Engineer: The starting design is a nanobody against a Bradyrhizobium transcription factor zinc-finger domain-containing protein.

Target: MFAEMRGRRNMANLKPISCPLCGAEAQDITVATFDGRTICCGFCGDYDVSGTVFEAGLLDRLDRRRRLDALERAKGSAPSGKRPMITSHDL

Nanobody: QVQLAESGGGLVQPGGSLRLSCSASGGISSIADSGWYRQAPGKQRELVASITSGWFGNTNYADSVKGRFTISRDNVEKRVYLEMNNLKPEDTAVYYCNAFYALVDYWGQGTQVTVSS

Modelled complex:
């Protein structure tokens, strides 16, 4: 149900949030065509969260260690030079 | 330097109520991922209630306190609260505020809650 791709990022506001993994200041930089979320965090790094994990609230159900473990598993499966994406497989 | 400070503990009779408050200061900008733990003499520290930092803010409670205790937070003021109702002698413990921020667990010094018959 996602809108068409929005214009260039230079016109969009960065959306400040608390990092859903570690609670530090982060930015939600999700592009309009992605049904998950893309998070830029100075402590956890940049990562994606799949639409399935986001919409079902699955990260919210995990304690701190498990959230960070999920990120580490996603990093292990990410192609070289690509942002890791946390999917349900990583939980 | 991040610091957490608890307040609101004290002596109360069974059936009474207390509200604990925890304030965060220093280099912490959010207490979205926080909780309350307690430790009674001779026992290990145990989780009482927590709120996670995720997008939806899930809460979790120890079975022994469900229906009696309520955790809440104020991210703007950087405070977390524990409302404790229908207190029982087994709730007697030192209560500790915890916050997880920037990959680090922070702990307060604790506040004593004593429920005596």
């Amino acid at each position: 149900m996602f809108a068409e791709m929005r214009g260039r990022r230079n016109m969009a506001n960065l959306k400040p949030i608390s990092c859903p993994l570690c609670g530090a200041e982060a930015q939600d930089i999700t592009v309009a065509t992605f049904d998950g979320r893309t998070i830029c965090c100075g402590f956890c790094g940049d990562y994606d969260v799949s639409g399935t994990v986001f919409e079902a609230g699955l990260l919210d159900r995990l304690d701190r260690r498990r959230r960070l473990d999920a990120l580490e598993r996603a990093k292990g499966s990410a192609p070289s030079g690509k942002r890791p994406m946390i999917t349900s497989h990583d939980l | 330097q991040v610091q957490l400070a608890e307040s609101g503990g004290g002596l109360v009779q069974p059936g009474g109520s207390l509200r604990l408050s925890c304030s965060a200061s220093g280099g912490i900008s959010s207490i979205a991922d926080s909780g309350w733990y307690r430790q009674a003499p001779g026992k290990q520290r145990e989780l009482v209630a927590s709120i996670t930092s995720g997008w939806f803010g899930n809460t979790n409670y120890a079975d022994s306190v469900k229906g009696r205790f309520t955790i809440s937070r104020d991210n703007v003021e950087k405070r977390v609260y524990l409302e404790m109702n229908n207190l029982k002698p087994e709730d007697t413990a030192v209560y500790y505020c915890n916050a997880f921020y920037a990959l680090v667990d922070y702990w307060g010094q604790g506040t004593q809650v004593t429920v005596s018959s």

How does it sit?

Analyst: Every structure and binding effect here is predicted, not measured. With each chain numbered sequentially, CDR1 meets target S18 and E25. CDR2 lies along target D60, setting W55 into a largely hydrophobic patch. CDR3 covers target C22 and F43, while binder D33 and D105 pair with target R64.

Engineer: Binder S30 hydrogen-bonds to target S18, A32 grazes it, and N58 rests on target D60. Should I prioritize S30V, A32G and N58I together?

Analyst: Yes, predicted binding rises, making this the working design. V30 packs against target P16, I17, S18 and E25, G32 stays peripheral, and I58 also reaches target R61. Broader packing may help, but no single mutation can take the credit.

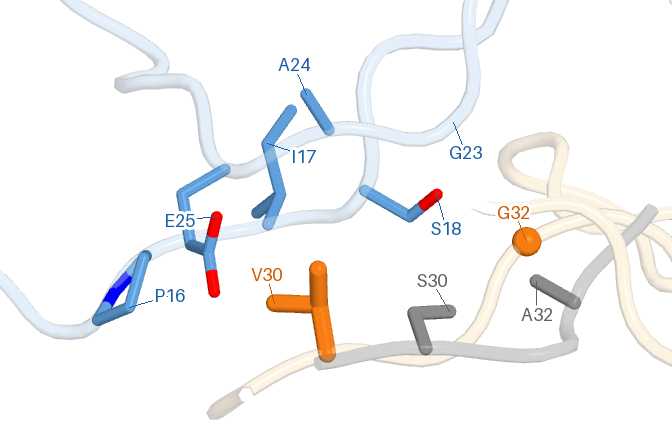
S30V and A32G near target P16, I17, S18 and E25, with old side chains gray, new ones orange and target residues blue. Each close-up shows one of several predicted models, with close polar atoms joined by dashes; the text goes by what most predictions agree on, which may be fewer bonds.

Engineer: Binder S53 skims target S18 to P20, L103 contacts target C22, F43 and L68, and V104 has no steady partner. Would S53G, L103G and V104K loosen the grip?

Analyst: No, the modelled grip tightens, and all three carry forward. G103 loses the packing but keeps a backbone bond to target C22, G53 only grazes the target, and K104 stays free. Glycines may let the loops settle better, though the contacts don't establish that.

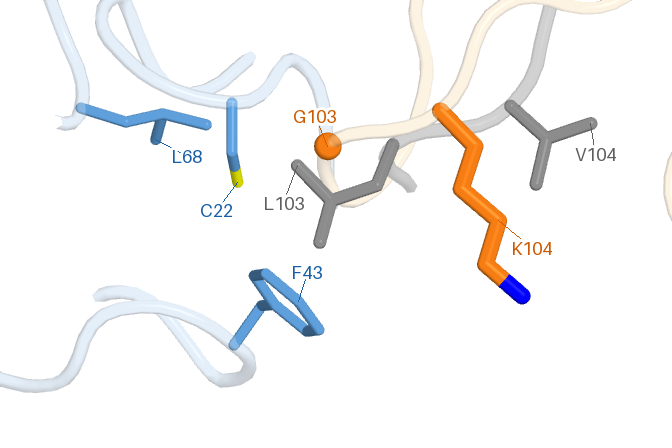
L103G and V104K with target C22, F43 and L68.

Engineer: Binder V30 lies against target P16 to S18 and E25, and F100 against target C22 and R64. Is V30N with F100K likely to strengthen binding?

Analyst: No, it probably weakens it greatly, and no reliable bound arrangement emerges. Lysine beside target R64 could be repelled, though either mutation might be responsible.

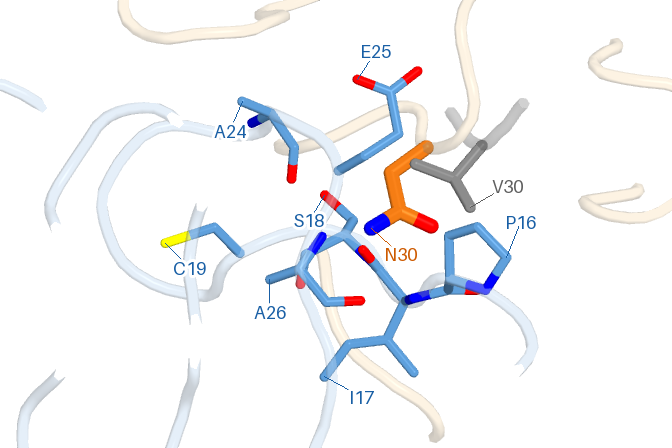
V30N overlaid on the earlier design's pose, near target P16, I17, S18 and E25.

Engineer: Binder Y101 covers target G23, A24 and E25, hydrogen-bonding to E25. Y101N: good idea or bad for binding?

Analyst: Bad, predicted binding drops. N101 bonds to the target's G23 backbone but gives up the packing and the E25 bond. Asparagine seems too short to replace the ring along this strand.

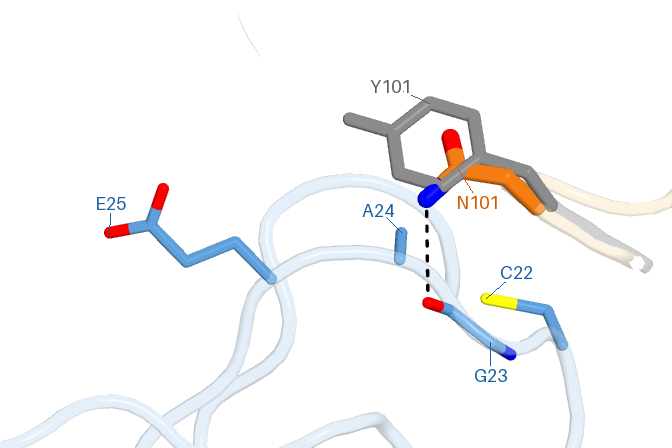
Y101N beside target G23, A24 and E25.

Engineer: Binder D33 pairs with target R67, T52 hydrogen-bonds to target D60, and F56 leans on target F54, G57 and D60. Would D33E, T52V and F56M hurt the grip?

Analyst: Yes, the computed grip weakens sharply. E33 pairs with both target R64 and R67, but V52 cannot bond to target D60, and M56 loses target F54 and G57. Those CDR2 losses plausibly outweigh the gain.

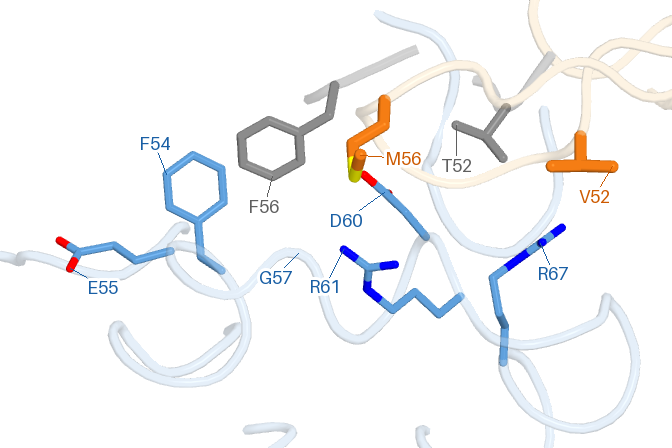
F56M and T52V near target F54, G57 and D60.

Engineer: Binder G54 brushes target P20 and D60, W55 fills the patch of target P20, R37, I39, V49, F54 and L59, and F100 sits on target C22 and R64. Do G54K, W55S and F100D make a weaker binder?

Analyst: Yes, far weaker by prediction, with no dependable placement. Replacing two aromatic rings with small polar groups likely strips away hydrophobic contact, although the mutations aren't separated.

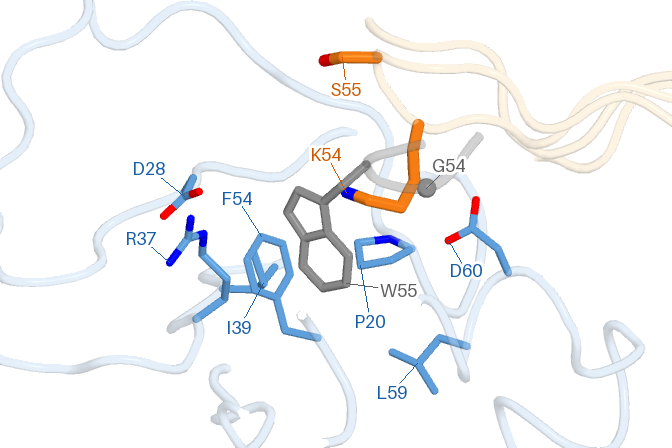
W55S and G54K overlaid on the earlier design's pose, near target P20, I39, F54 and D60.

Engineer: Binder G53 hardly meets target S18. Should I prioritize G53D?

Analyst: No, expected binding falls. D53 packs against target S18 but gains no salt bridge, so perhaps its charge is partly buried without compensation.

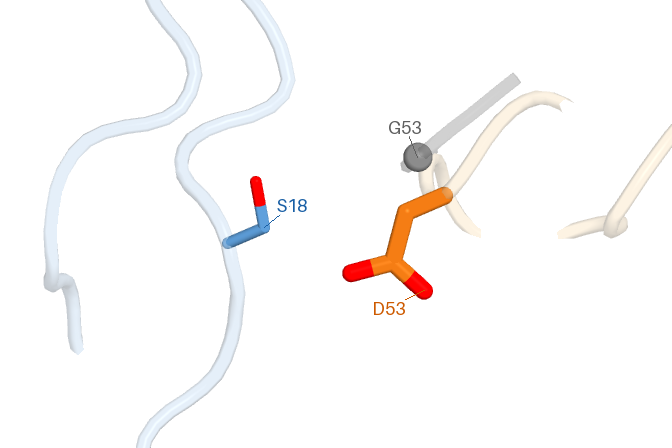
G53D beside target S18.

Engineer: Binder V30 still rests on target P16, I17, S18 and E25. Would V30S lose grip?

Analyst: No, the predicted grip tightens, and this becomes the working design. The restored serine hydrogen-bonds to the target backbone at G23, A24 and E25, and binder I31 gains a backbone bond to target S18. A smaller residue probably nestles better here, suggesting that the first step gained despite valine.

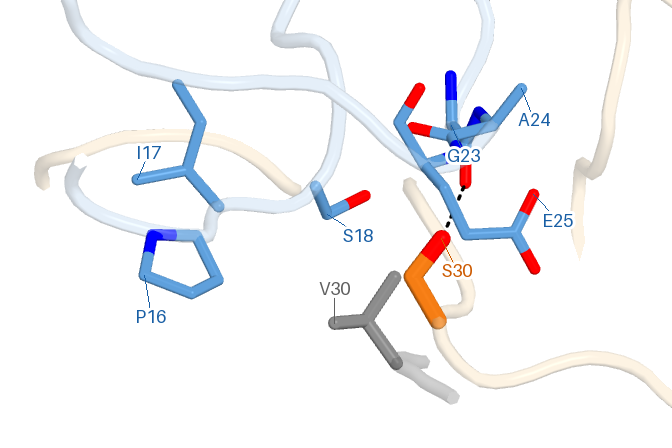
V30S among target S18, G23, A24 and E25.

Engineer: Binder G32 skims target S18 and G23, while F100 contacts target C22 and R64. Is G32S with F100T likely to strengthen binding?

Analyst: No, it probably weakens it drastically, leaving no trustworthy complex. Threonine may cover too little of the ring's footprint, or serine may crowd CDR1.

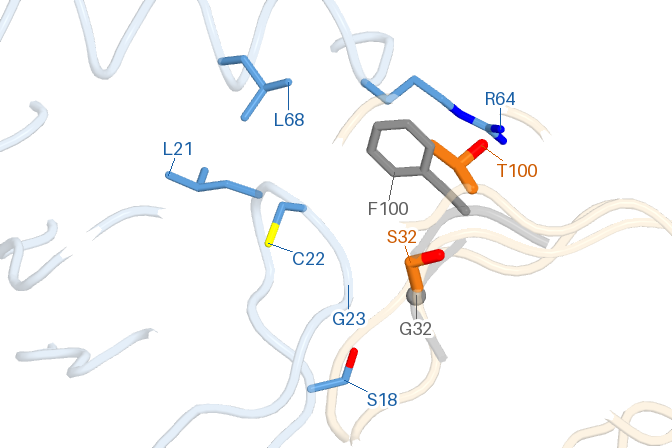
F100T and G32S overlaid on the earlier design's pose, near target S18, C22 and R64.

Engineer: Binder I28 grazes target E25, N98 hydrogen-bonds to target R64, and F100 lies on target C22 and R64. Are I28W, N98L and F100L a good idea?

Analyst: No, modelled binding drops steeply. W28 stays marginal and L100 keeps the same partners, but L98 loses its bond. Binder D33 also loses its salt bridge to target R64, and S29 and Y101 lose bonds to target E25. Disrupted polar contacts could explain the drop.

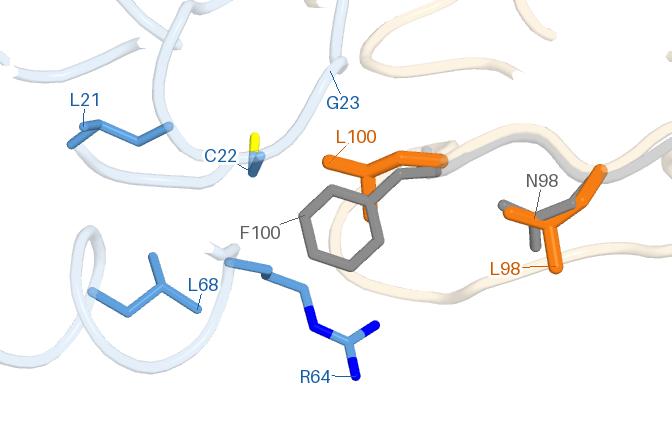
F100L and N98L near target C22 and R64.

Engineer: Binder S30 touches target S18 and bonds to the backbone from G23 to E25. Would S30D hurt the grip?

Analyst: Yes, it is predicted to weaken binding severely. D30 trades those bonds for one to the target's S18 backbone, and binder I31 loses its bond there. Aspartate is larger and probably repelled by target E25.

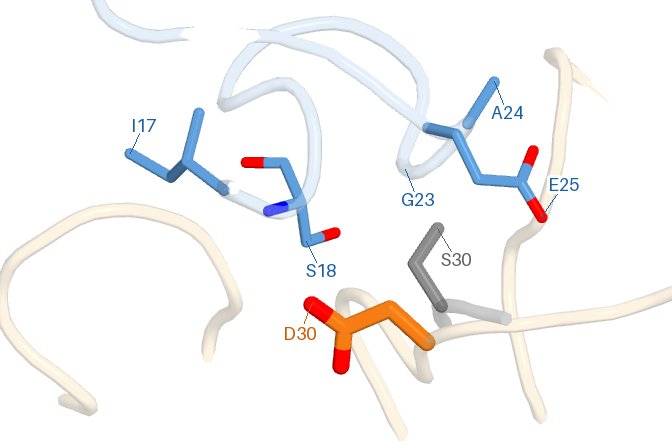
S30D near target S18, G23 and E25.

Engineer: Binder W55 occupies the hydrophobic patch, and F56 lies against target F54, G57 and D60. Do W55F and F56Y make a weaker binder?

Analyst: No, a stronger one by prediction, and both join the working design. F55 keeps tryptophan's packing partners, while Y56 adds a hydrogen bond to the target's F54 backbone. Binder residues 55 to 57 all gain backbone bonds to target D60. The smaller ring, the new hydroxyl or both may seat CDR2 better.

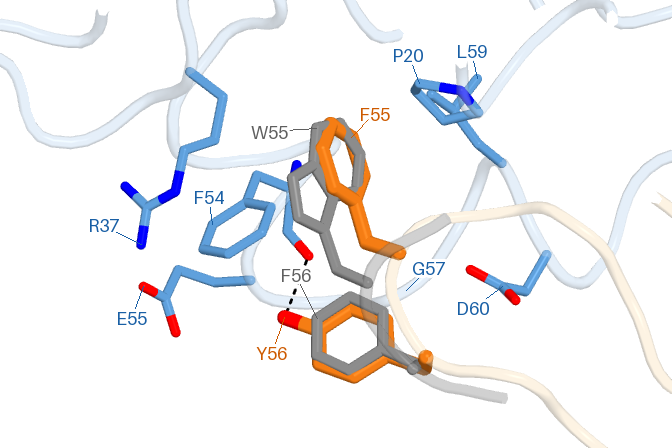
W55F and F56Y with target P20, R37, F54, L59 and D60.

Engineer: Binder G32 makes only glancing contact with target S18 and G23. Should I prioritize G32V?

Analyst: No, computed binding falls. V32 packs on target S18, but binder S30 stops doing so and S29 loses its bonds to target E25. Despite gains elsewhere, the branched side chain seems to displace CDR1.

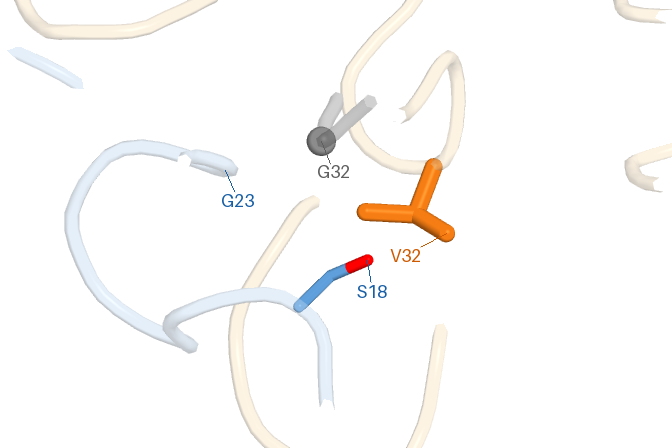
G32V beside target S18 and G23.

Engineer: Binder S30 bonds to target S18 and G23, Y56 to target F54 and D60, and N98 to target R64. Would S30M, Y56E and N98R loosen the grip?

Analyst: Yes, the predicted grip loosens greatly, with no convincing binding arrangement. Methionine may be too bulky, and the new charges could face like ones at target D60 and R64.

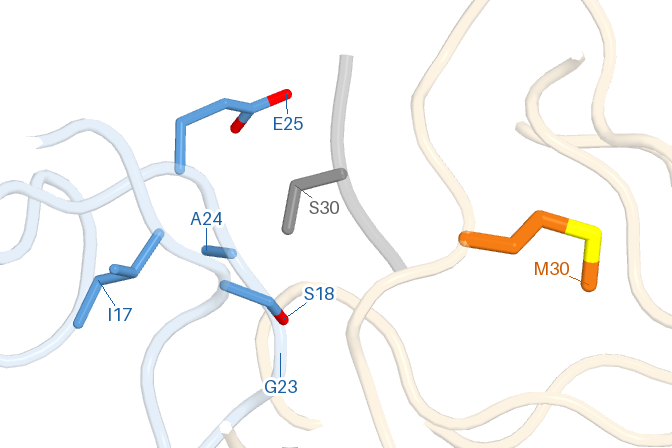
S30M overlaid on the earlier design's pose, near target S18, G23 and E25.

Engineer: Binder S30 and the I31 backbone bond to target S18, while A102 meets target C22 and F43. Are S30R, I31P and A102V likely to strengthen binding?

Analyst: No, they probably weaken it. R30 lies along target P16 to S18 without pairing with E25, and P31, which has no backbone NH, loses the S18 bond. V102 keeps alanine's contacts, so CDR1 is the likelier cause.

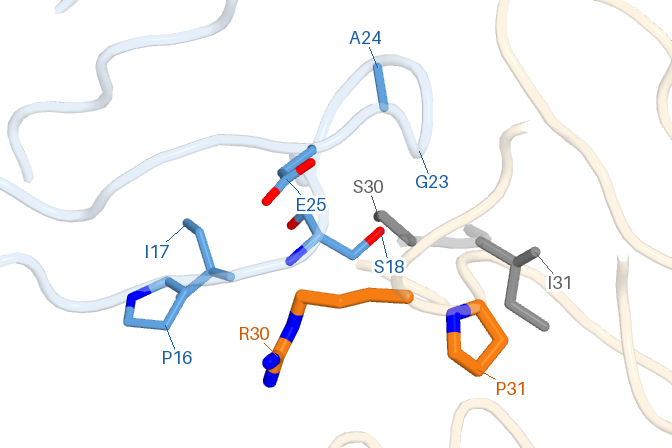
S30R and I31P near target P16, I17, S18 and E25.

Engineer: Binder S30 bonds to target S18 and G23, and the G103 backbone to target C22 and R65. S30A with G103A: good idea or bad?

Analyst: Neither, really. Predicted binding holds about steady, and the working design stays. A30 packs on target S18, A24 and E25 without hydrogen bonds, while A103 keeps the C22 bond, loses R65 and touches target F43. Smallness may matter more than the hydroxyl at 30, unless the mutations offset each other.

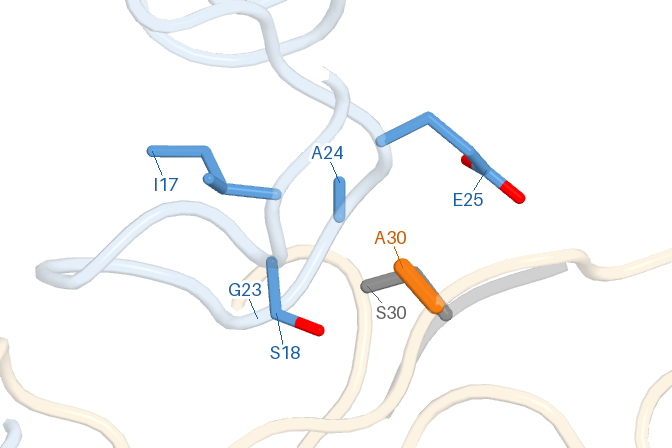
S30A near target S18, A24 and E25.

Engineer: Which design comes out best?

Analyst: The one carrying A32G, S53G, W55F, F56Y, N58I, L103G and V104K, with serine back at 30. It is predicted to bind far better than the start, with a confidently modelled interface.

Final design: QVQLAESGGGLVQPGGSLRLSCSASGGISSIGDSGWYRQAPGKQRELVASITGGFYGITNYADSVKGRFTISRDNVEKRVYLEMNNLKPEDTAVYYCNAFYAGKDYWGQGTQVTVSS

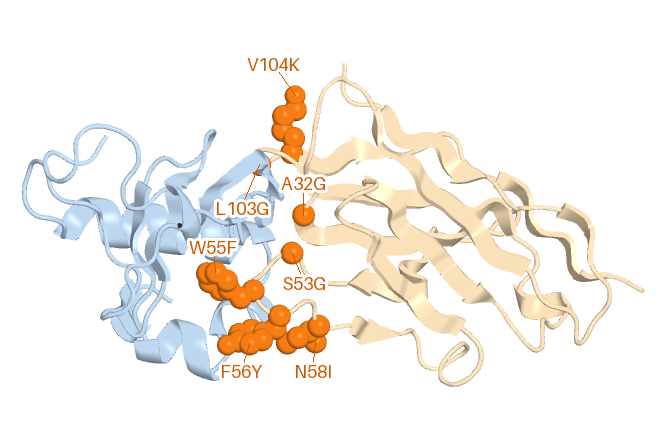
The final complex, with the target pale blue, the binder pale orange and side chains that differ from the start as orange spheres.

Engineer: What does this target want from a binder?

Analyst: The predictions favor aromatic side chains at binder 55 and 56, with phenylalanine in the hydrophobic patch and tyrosine reaching the target's F54 backbone. They favor Y101 along target A24 and E25, a small uncharged residue at 30, and glycine at 32 and 53. Backbone bonds from binder 102 and 103 hold target C22, and D33 and D105 pair with target R67 and R64. T52, N98 and F100 look worth keeping, though they only change alongside other mutations. Avoid aspartate at 30 or 53, bulk at 32, and trading the interface's aromatic rings for small polar side chains.